Scientist: How does a minibinder grip a surface that mixes acidic loops with basic and aromatic side chains? That is the problem posed by this site on XisI, a protein from Cyanophyceae.

The target sequence is: MDTQLKYQGIIKTVLQNHANYRATLPDGYTSQVIFDDERGHYLVLDFGWSGNKYLHATPIHLSLVVDKVWIQCDETEEGIATDLMEAGIPKEDIVLGFRYPKIRKYTGFAVAAPVPPFLDLAPSSIPIVTTIGLKLKHRLQL

The starting binder is: HDGDEERYTVRVKTKYGRLTVNFTVDEDDDVVRQNASIVYRGRTYPVEVFLWRDDDSDPDDPQYLAQAVRGNRQVPADITVTRQ

Computed backbone of the complex, before any changes:
């Protein structure tokens, strides 16, 4: 109960505050949140017309995976990680998911295990992924 | 030192501006980085540019990857890596 529900509550509050702020901007775009507790995905969407310019963007995307908050996208000026920490999520539970895995160690934030859940979601046959990366060499034909 | 050196140009194009960073890479280097900056609307924004070898590339034709970051924030960018 405590950690996952606590982090869900923090995420929703932080993202709603961002969407509310973005909705006050004079550019005329719509800003809304999308929360999916079942799949652990939380987004702010900006979309619509401003004059002759159309926008469809996801400036913030967080995912909650096993008591860690993954920042998958952060186009905010101040950085969403600061807001999460100020709201009570310790930095060891935050992953800068938009950083390439090899360079996450230079952040001071969490470095997650290298096996993402989606590699385990293709069980229809023997996984192509190997410990030495032979799968990727077979995939470099393009 | 008898290590081979290679030189790469990294061009970073963001909605806030462009920058070019040149790297000299030794065969023993894993990840290299340089500090740079973008000037936008009279303010200077520090940017780190990282360059590393793609471990999945052909060892006879190695490819390099790069990413620009601004502290703990994402810097959406179009990045081009060119060997000199």
């Amino acid at each position: 109960m405590d950690t996952q529900l606590k982090y869900q509550g923090i995420i929703k509050t932080v993202l709603q505050n961002h969407a509310n702020y973005r909705a006050t901007l004079p550019d005329g775009y719509t800003s809304q949140v999308i929360f999916d507790d079942e799949r652990g995905h939380y987004l702010v969407l900006d979309f619509g017309w401003s004059g002759n310019k159309y926008l469809h963007a996801t400036p913030i995307h967080l995912s909650l995976v096993v008591d860690k908050v993954w920042i998958q996208c952060d186009e905010t000026e101040e950085g969403i990680a600061t807001d999460l920490m100020e709201a009570g999520i310790p930095k060891e539970d935050i992953v800068l998911g938009f950083r390439y895995p090899k360079i996450r160690k230079y952040t001071g934030f969490a470095v997650a295990a290298p096996v993402p859940p989606f590699l385990d979601l293709a069980p229809s046959s023997i996984p192509i992924v190997t410990t030495i990366g032979l799968k990727l060499k077979h995939r470099l034909q393009l | 030192h008898d290590g081979d050196e290679e030189r790469y140009t990294v061009r970073v194009k963001t909605k806030y501006g462009r920058l070019t960073v040149n790297f000299t890479v030794d065969e023993d280097d894993d990840v290299v980085r340089q500090n740079a900056s973008i000037v936008y609307r009279g303010r200077t924004y520090p940017v780190e540019v990282f360059l590393w070898r793609d471990d999945d590339s052909d060892p006879d034709d190695p490819q390099y990857l790069a990413q620009a970051v601004r502290g703990n924030r994402q810097v959406p960018a179009d990045i081009t890596v060119t060997r000199q």

Colleague: It has to match charges while covering nonpolar surface. The target offers an acidic stretch, D74 to E78, then F98, R99 and Y100 in a loop, and K102, I103 and Y106 on a helix. Structures and outcomes here are all computed, with no laboratory measurement behind them. Each variant is compared with the working design, which changes only when a variant comes out ahead.

Scientist: What does R33→H do, in the binder's third strand?

Colleague: It comes out level in the prediction. Arginine only grazes target Y106, and so does histidine. The binder settles a little differently, and its L65 loses contact with target Y100 at no apparent cost.

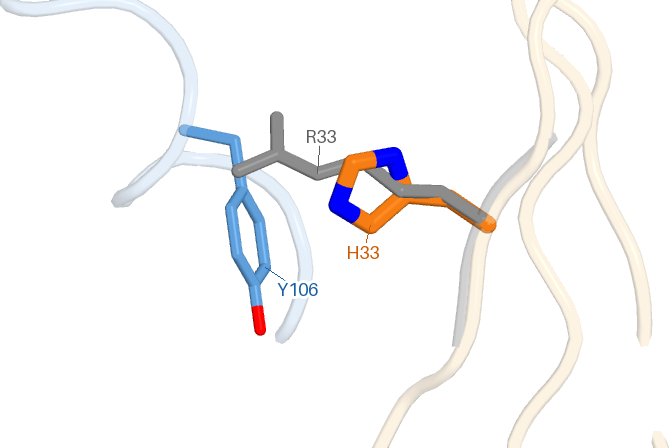
R33→H near target Y106, with the old side chain gray, the new one orange and target residues blue. Only one of the repeated predictions is pictured each time, with dashes for its possible hydrogen bonds; the text goes by what most predictions agree on, which may be fewer bonds.

Scientist: And N72→H, in a binder loop?

Colleague: Predicted affinity is about the same. Asparagine lies against target L96 and F109. In an adjusted pose, histidine keeps those, reaches G79 and A81, and hydrogen-bonds to T82. Extra contacts need not mean a better design.

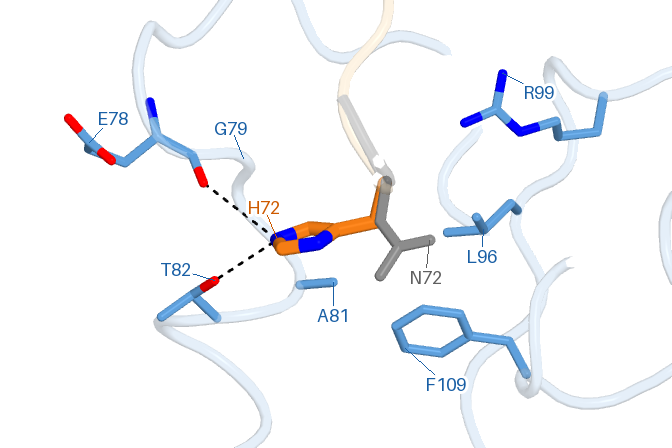
N72→H with target G79, A81, T82, L96 and F109.

Scientist: What about L65→I, in the fifth strand?

Colleague: The prediction is a draw. Leucine rests on target Y100, while isoleucine hardly reaches it once the binder repositions. That contact seems dispensable.

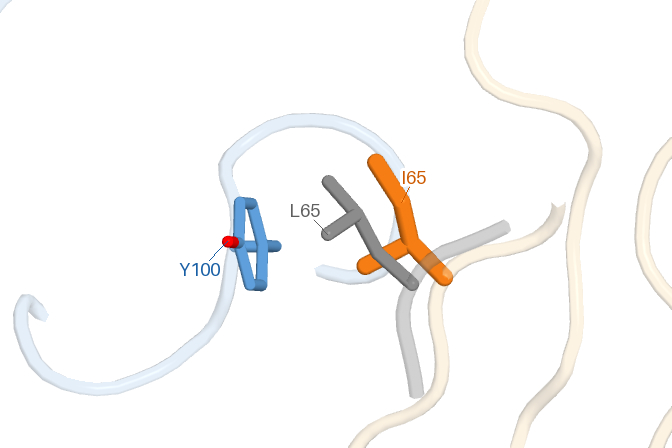
L65→I beside target Y100.

Scientist: Suppose we try R33→A.

Colleague: That is expected to reduce affinity, and the binder can no longer be placed reliably. The faint contact between arginine and target Y106 hardly explains this. Since histidine is tolerated, a side chain larger than alanine may help support the binder's strand.

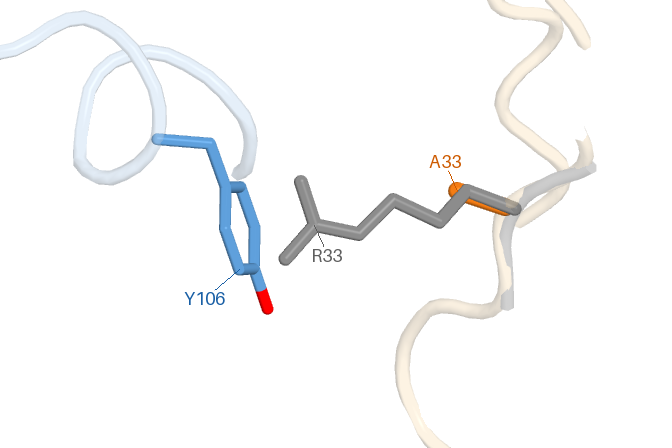
R33→A near target Y106, overlaid on the earlier pose.

Scientist: How does V69→I fare, in the fifth strand?

Colleague: It comes out behind in the prediction. Valine sits against target R99, and with isoleucine no dependable binding arrangement emerges. The space may be too snug for even one more carbon.

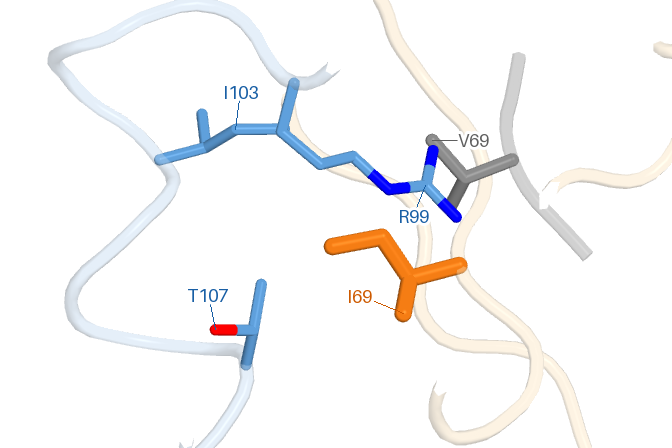
V69→I with target R99, I103 and T107.

Scientist: And Q67→F, on the same strand?

Colleague: It is expected to reduce affinity sharply. Glutamine hydrogen-bonds to the target backbone at F98 and Y100 and leans on I103. Phenylalanine cannot make those bonds, and its rigid ring may not fit, though the modelled complex is too uncertain to show that.

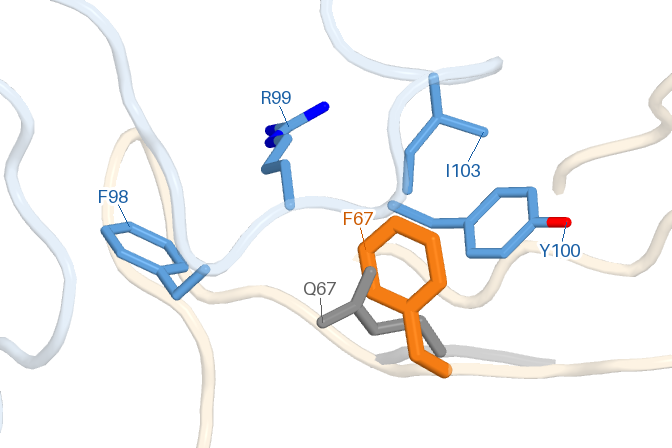
Q67→F with target F98, R99, Y100 and I103, overlaid on the earlier pose.

Scientist: What happens with the loop replacement D56→S?

Colleague: The prediction hardly changes. Neither side chain has a lasting contact with the target. The binder moves and its R73 stops resting against target E78, without evident penalty.

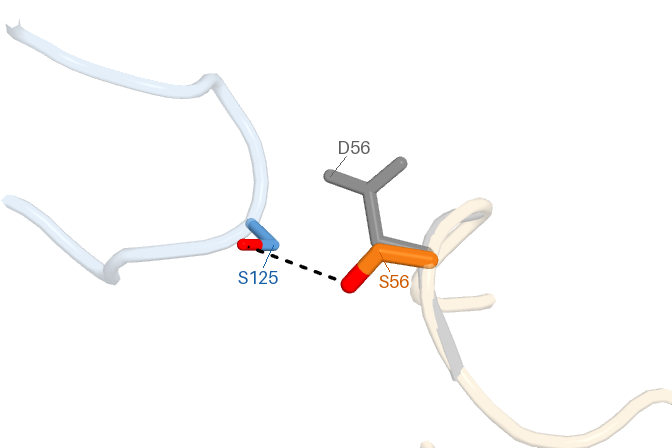
D56→S with target S125.

Scientist: What of Q74→M, in another binder loop?

Colleague: It ties with the working design in the prediction. Glutamine hydrogen-bonds to the backbone of target D74 and touches F98. Methionine, in a shifted arrangement, lies against target C73 and F98, while its backbone bonds to that of D74. A polar side chain is apparently optional here.

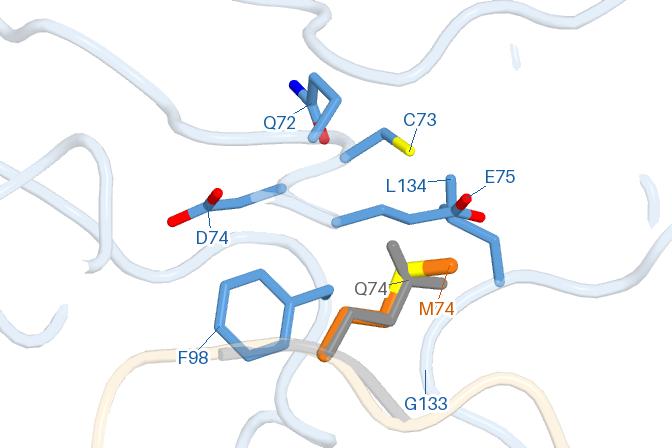
Q74→M with target C73, D74 and F98.

Scientist: Then Q74→L?

Colleague: This variant comes out behind in the prediction, with no trustworthy placement on the target. Methionine is nonpolar too, so losing the amide is an unlikely explanation on its own. Glutamine and methionine are both slender and flexible, and branched leucine may fit poorly beside target D74 and F98.

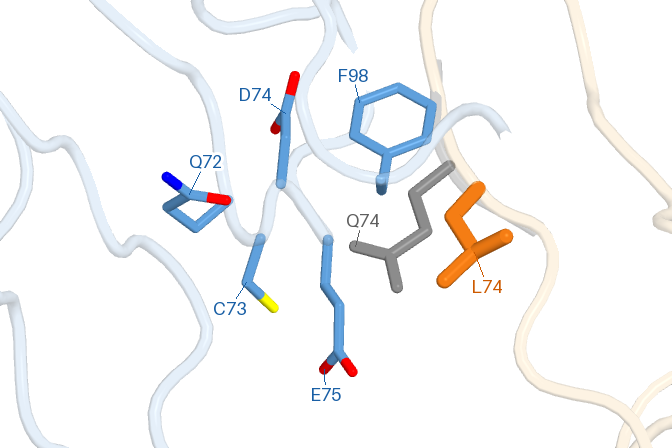
Q74→L with target C73, D74 and F98.

Scientist: Back on the fifth strand, what does V69→W do?

Colleague: It is expected to reduce affinity, and where the binder sits becomes unclear. Both larger replacements now lose to valine, which suggests limited room against target R99.

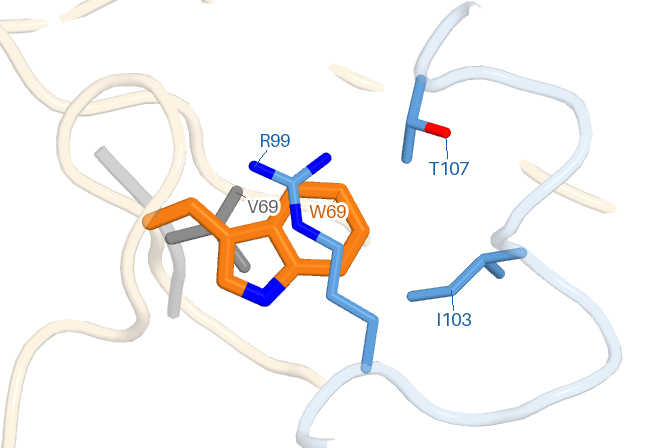
V69→W with target R99, I103 and T107.

Scientist: And D30→H, in the loop before the third strand?

Colleague: It falls behind in the prediction. Aspartate forms a salt bridge with target K102, which a mostly neutral histidine cannot replace. That is a plausible cause, although the variant yields no firm pose to inspect.

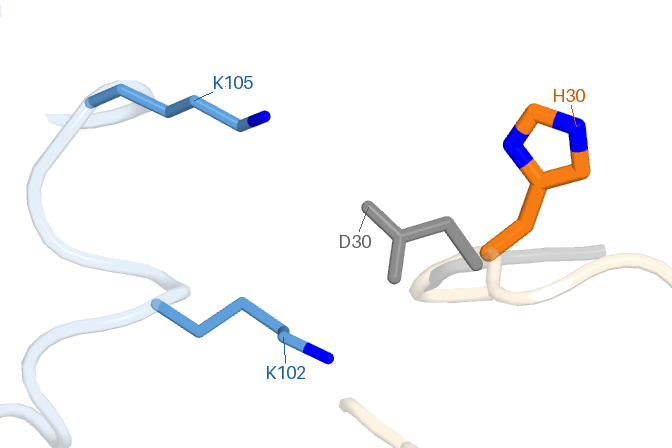
D30→H with target K102 and K105, overlaid on the earlier pose.

Scientist: How about Q67→L?

Colleague: Affinity is expected to stay about the same. Leucine gives up the hydrogen bonds to the target backbone but keeps contact with I103. The binder rearranges: its R70 meets target L142, and its R73 leaves target E78 for D74 and the backbone of T76, while binder P76 leaves target E75. The new contacts may compensate. It also suggests that phenylalanine's trouble goes beyond lost hydrogen bonds.

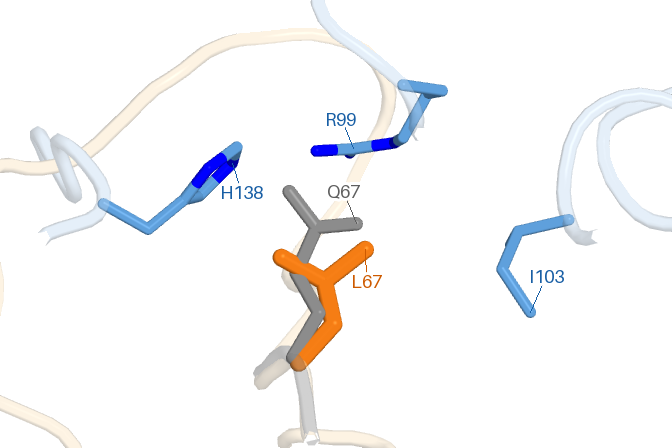
Q67→L with target R99, I103 and H138.

Scientist: What does the neighbouring replacement, A68→L, do?

Colleague: It is expected to enhance affinity greatly, and this variant becomes the working design. Neither alanine nor leucine holds a steady contact with the target, so contacts do not explain the gain. Side chains alternate faces along a strand, so leucine probably points away from the interface. It may fill out the binder's core and steady the strand carrying Q67 and V69.

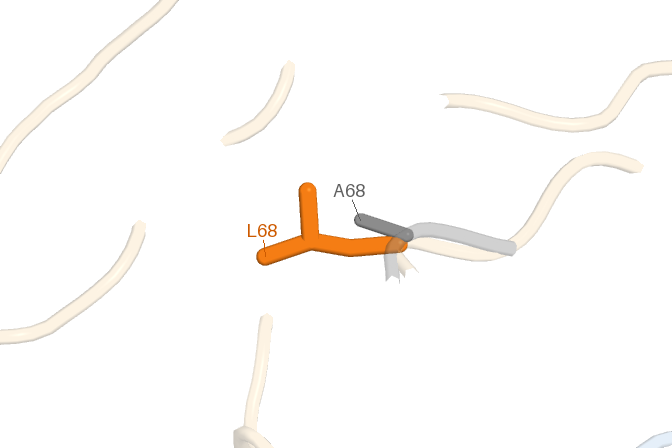
A68→L, with no target residue close enough to be drawn.

Scientist: With L68 in place, what about Q67→E?

Colleague: It comes out far behind in the prediction. Glutamate forms a salt bridge with target R99 but loses glutamine's contact with I103 and its bonds to the F98 and Y100 backbone. As the binder moves, its G71 loses a backbone hydrogen bond to R99, and its V31 trades target K102 for I103. Neutral leucine is tolerated in the earlier design, so a charge in this spot may be what disturbs the fit.

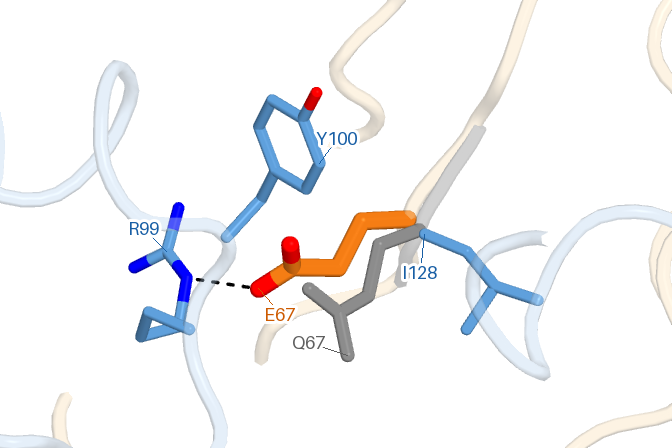
Q67→E with target R99, Y100 and I128.

Scientist: And W52→L, in the fourth strand?

Colleague: There is no real change in predicted affinity. Leucine covers the same target residues as tryptophan: Y100, K102 and I103. Binder R33, Q67 and N72 also gain contact with target Y106, Y100 and A81, respectively. Nonpolar coverage appears sufficient without the large ring.

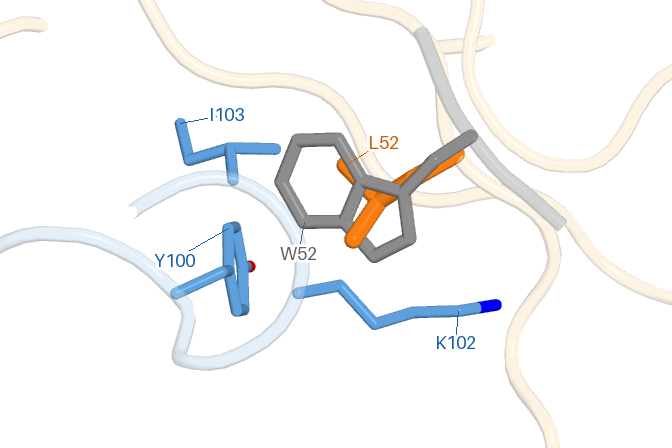
W52→L with target Y100, K102 and I103.

Scientist: What follows from R73→W, in the loop after the fifth strand?

Colleague: A large drop in affinity is expected. Arginine hydrogen-bonds to the backbone of target E77. With the binder displaced, tryptophan rests against E77 instead, and its backbone bonds to target R99. A flexible, positive side chain probably suits this acidic loop better than a bulky neutral ring.

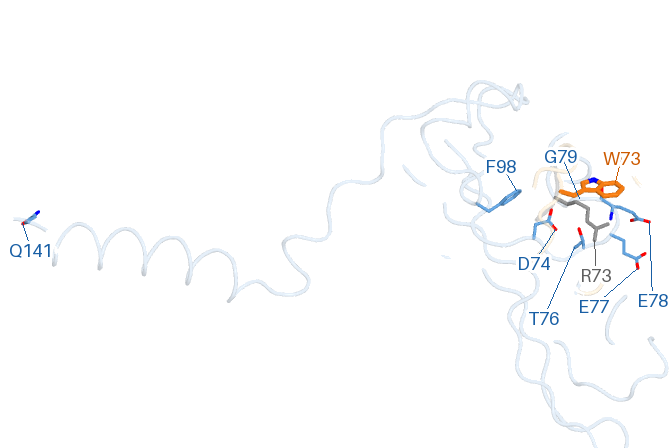
R73→W with target D74, T76, E77 and E78.

Scientist: And L65→E?

Colleague: It comes out ahead in the prediction and is carried forward. Leucine's contact with target Y100 disappears, and glutamate finds no stable partner on the target. Elsewhere, binder K15 gains a salt bridge with target E75, and binder R73 exchanges its bond to the E77 backbone for contacts with E75 and T76. The benefit may therefore be indirect, though the contacts do not show how glutamate brings it about.

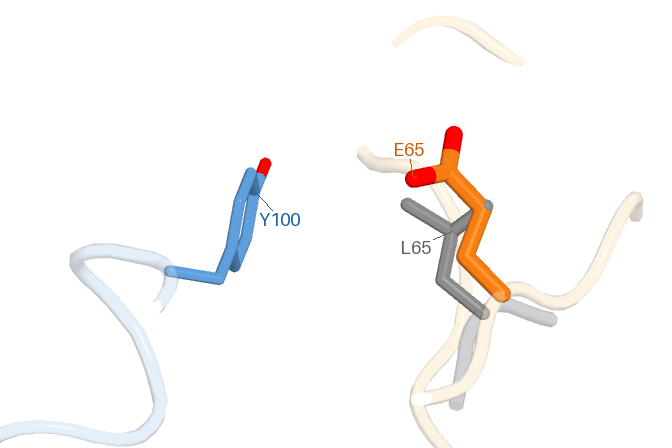
L65→E beside target Y100.

Scientist: Which design is best overall?

Colleague: The one carrying A68→L and L65→E. It comes out far ahead of the start, with a confidently predicted interface, although neither new side chain keeps steady contact with the target.

Its sequence is: HDGDEERYTVRVKTKYGRLTVNFTVDEDDDVVRQNASIVYRGRTYPVEVFLWRDDDSDPDDPQYEAQLVRGNRQVPADITVTRQ

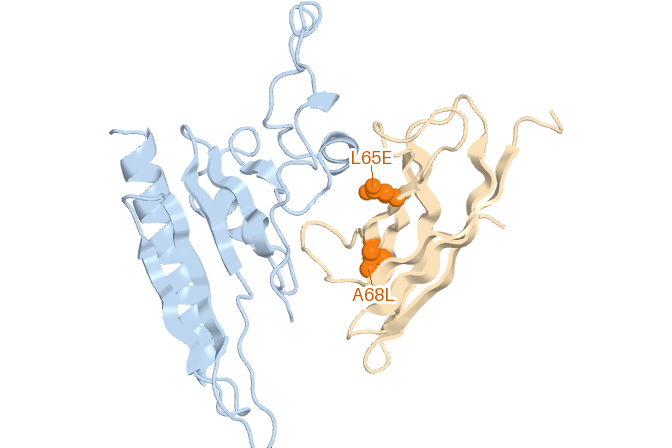
The final complex, with the target pale blue, the binder pale orange and the side chains that differ from the start as orange spheres.

Scientist: So what does this target want from a binder?

Colleague: The predictions favor acidic side chains at binder positions 30 and 55, paired with target K102, and nonpolar ones at 31, 50 and 52, covering the helix around I103 and Y106. Of these, only 30 and 52 are probed by replacement, and at 52 leucine serves as well as tryptophan.

Against the target's F98 to Y100 loop, they favor a neutral, medium-sized residue at binder 67, such as glutamine, and compact valine at 69. Facing the target's acidic stretch, they favor arginine at 73 and flexible glutamine or methionine at 74, with binder K15 adding a salt bridge. Away from direct contact, they favor leucine at 68 and glutamate at 65.

In the binder, the predictions argue against enlarging 69, removing the charge at 30, and placing phenylalanine or glutamate at 67, tryptophan at 73, leucine at 74 or alanine at 33.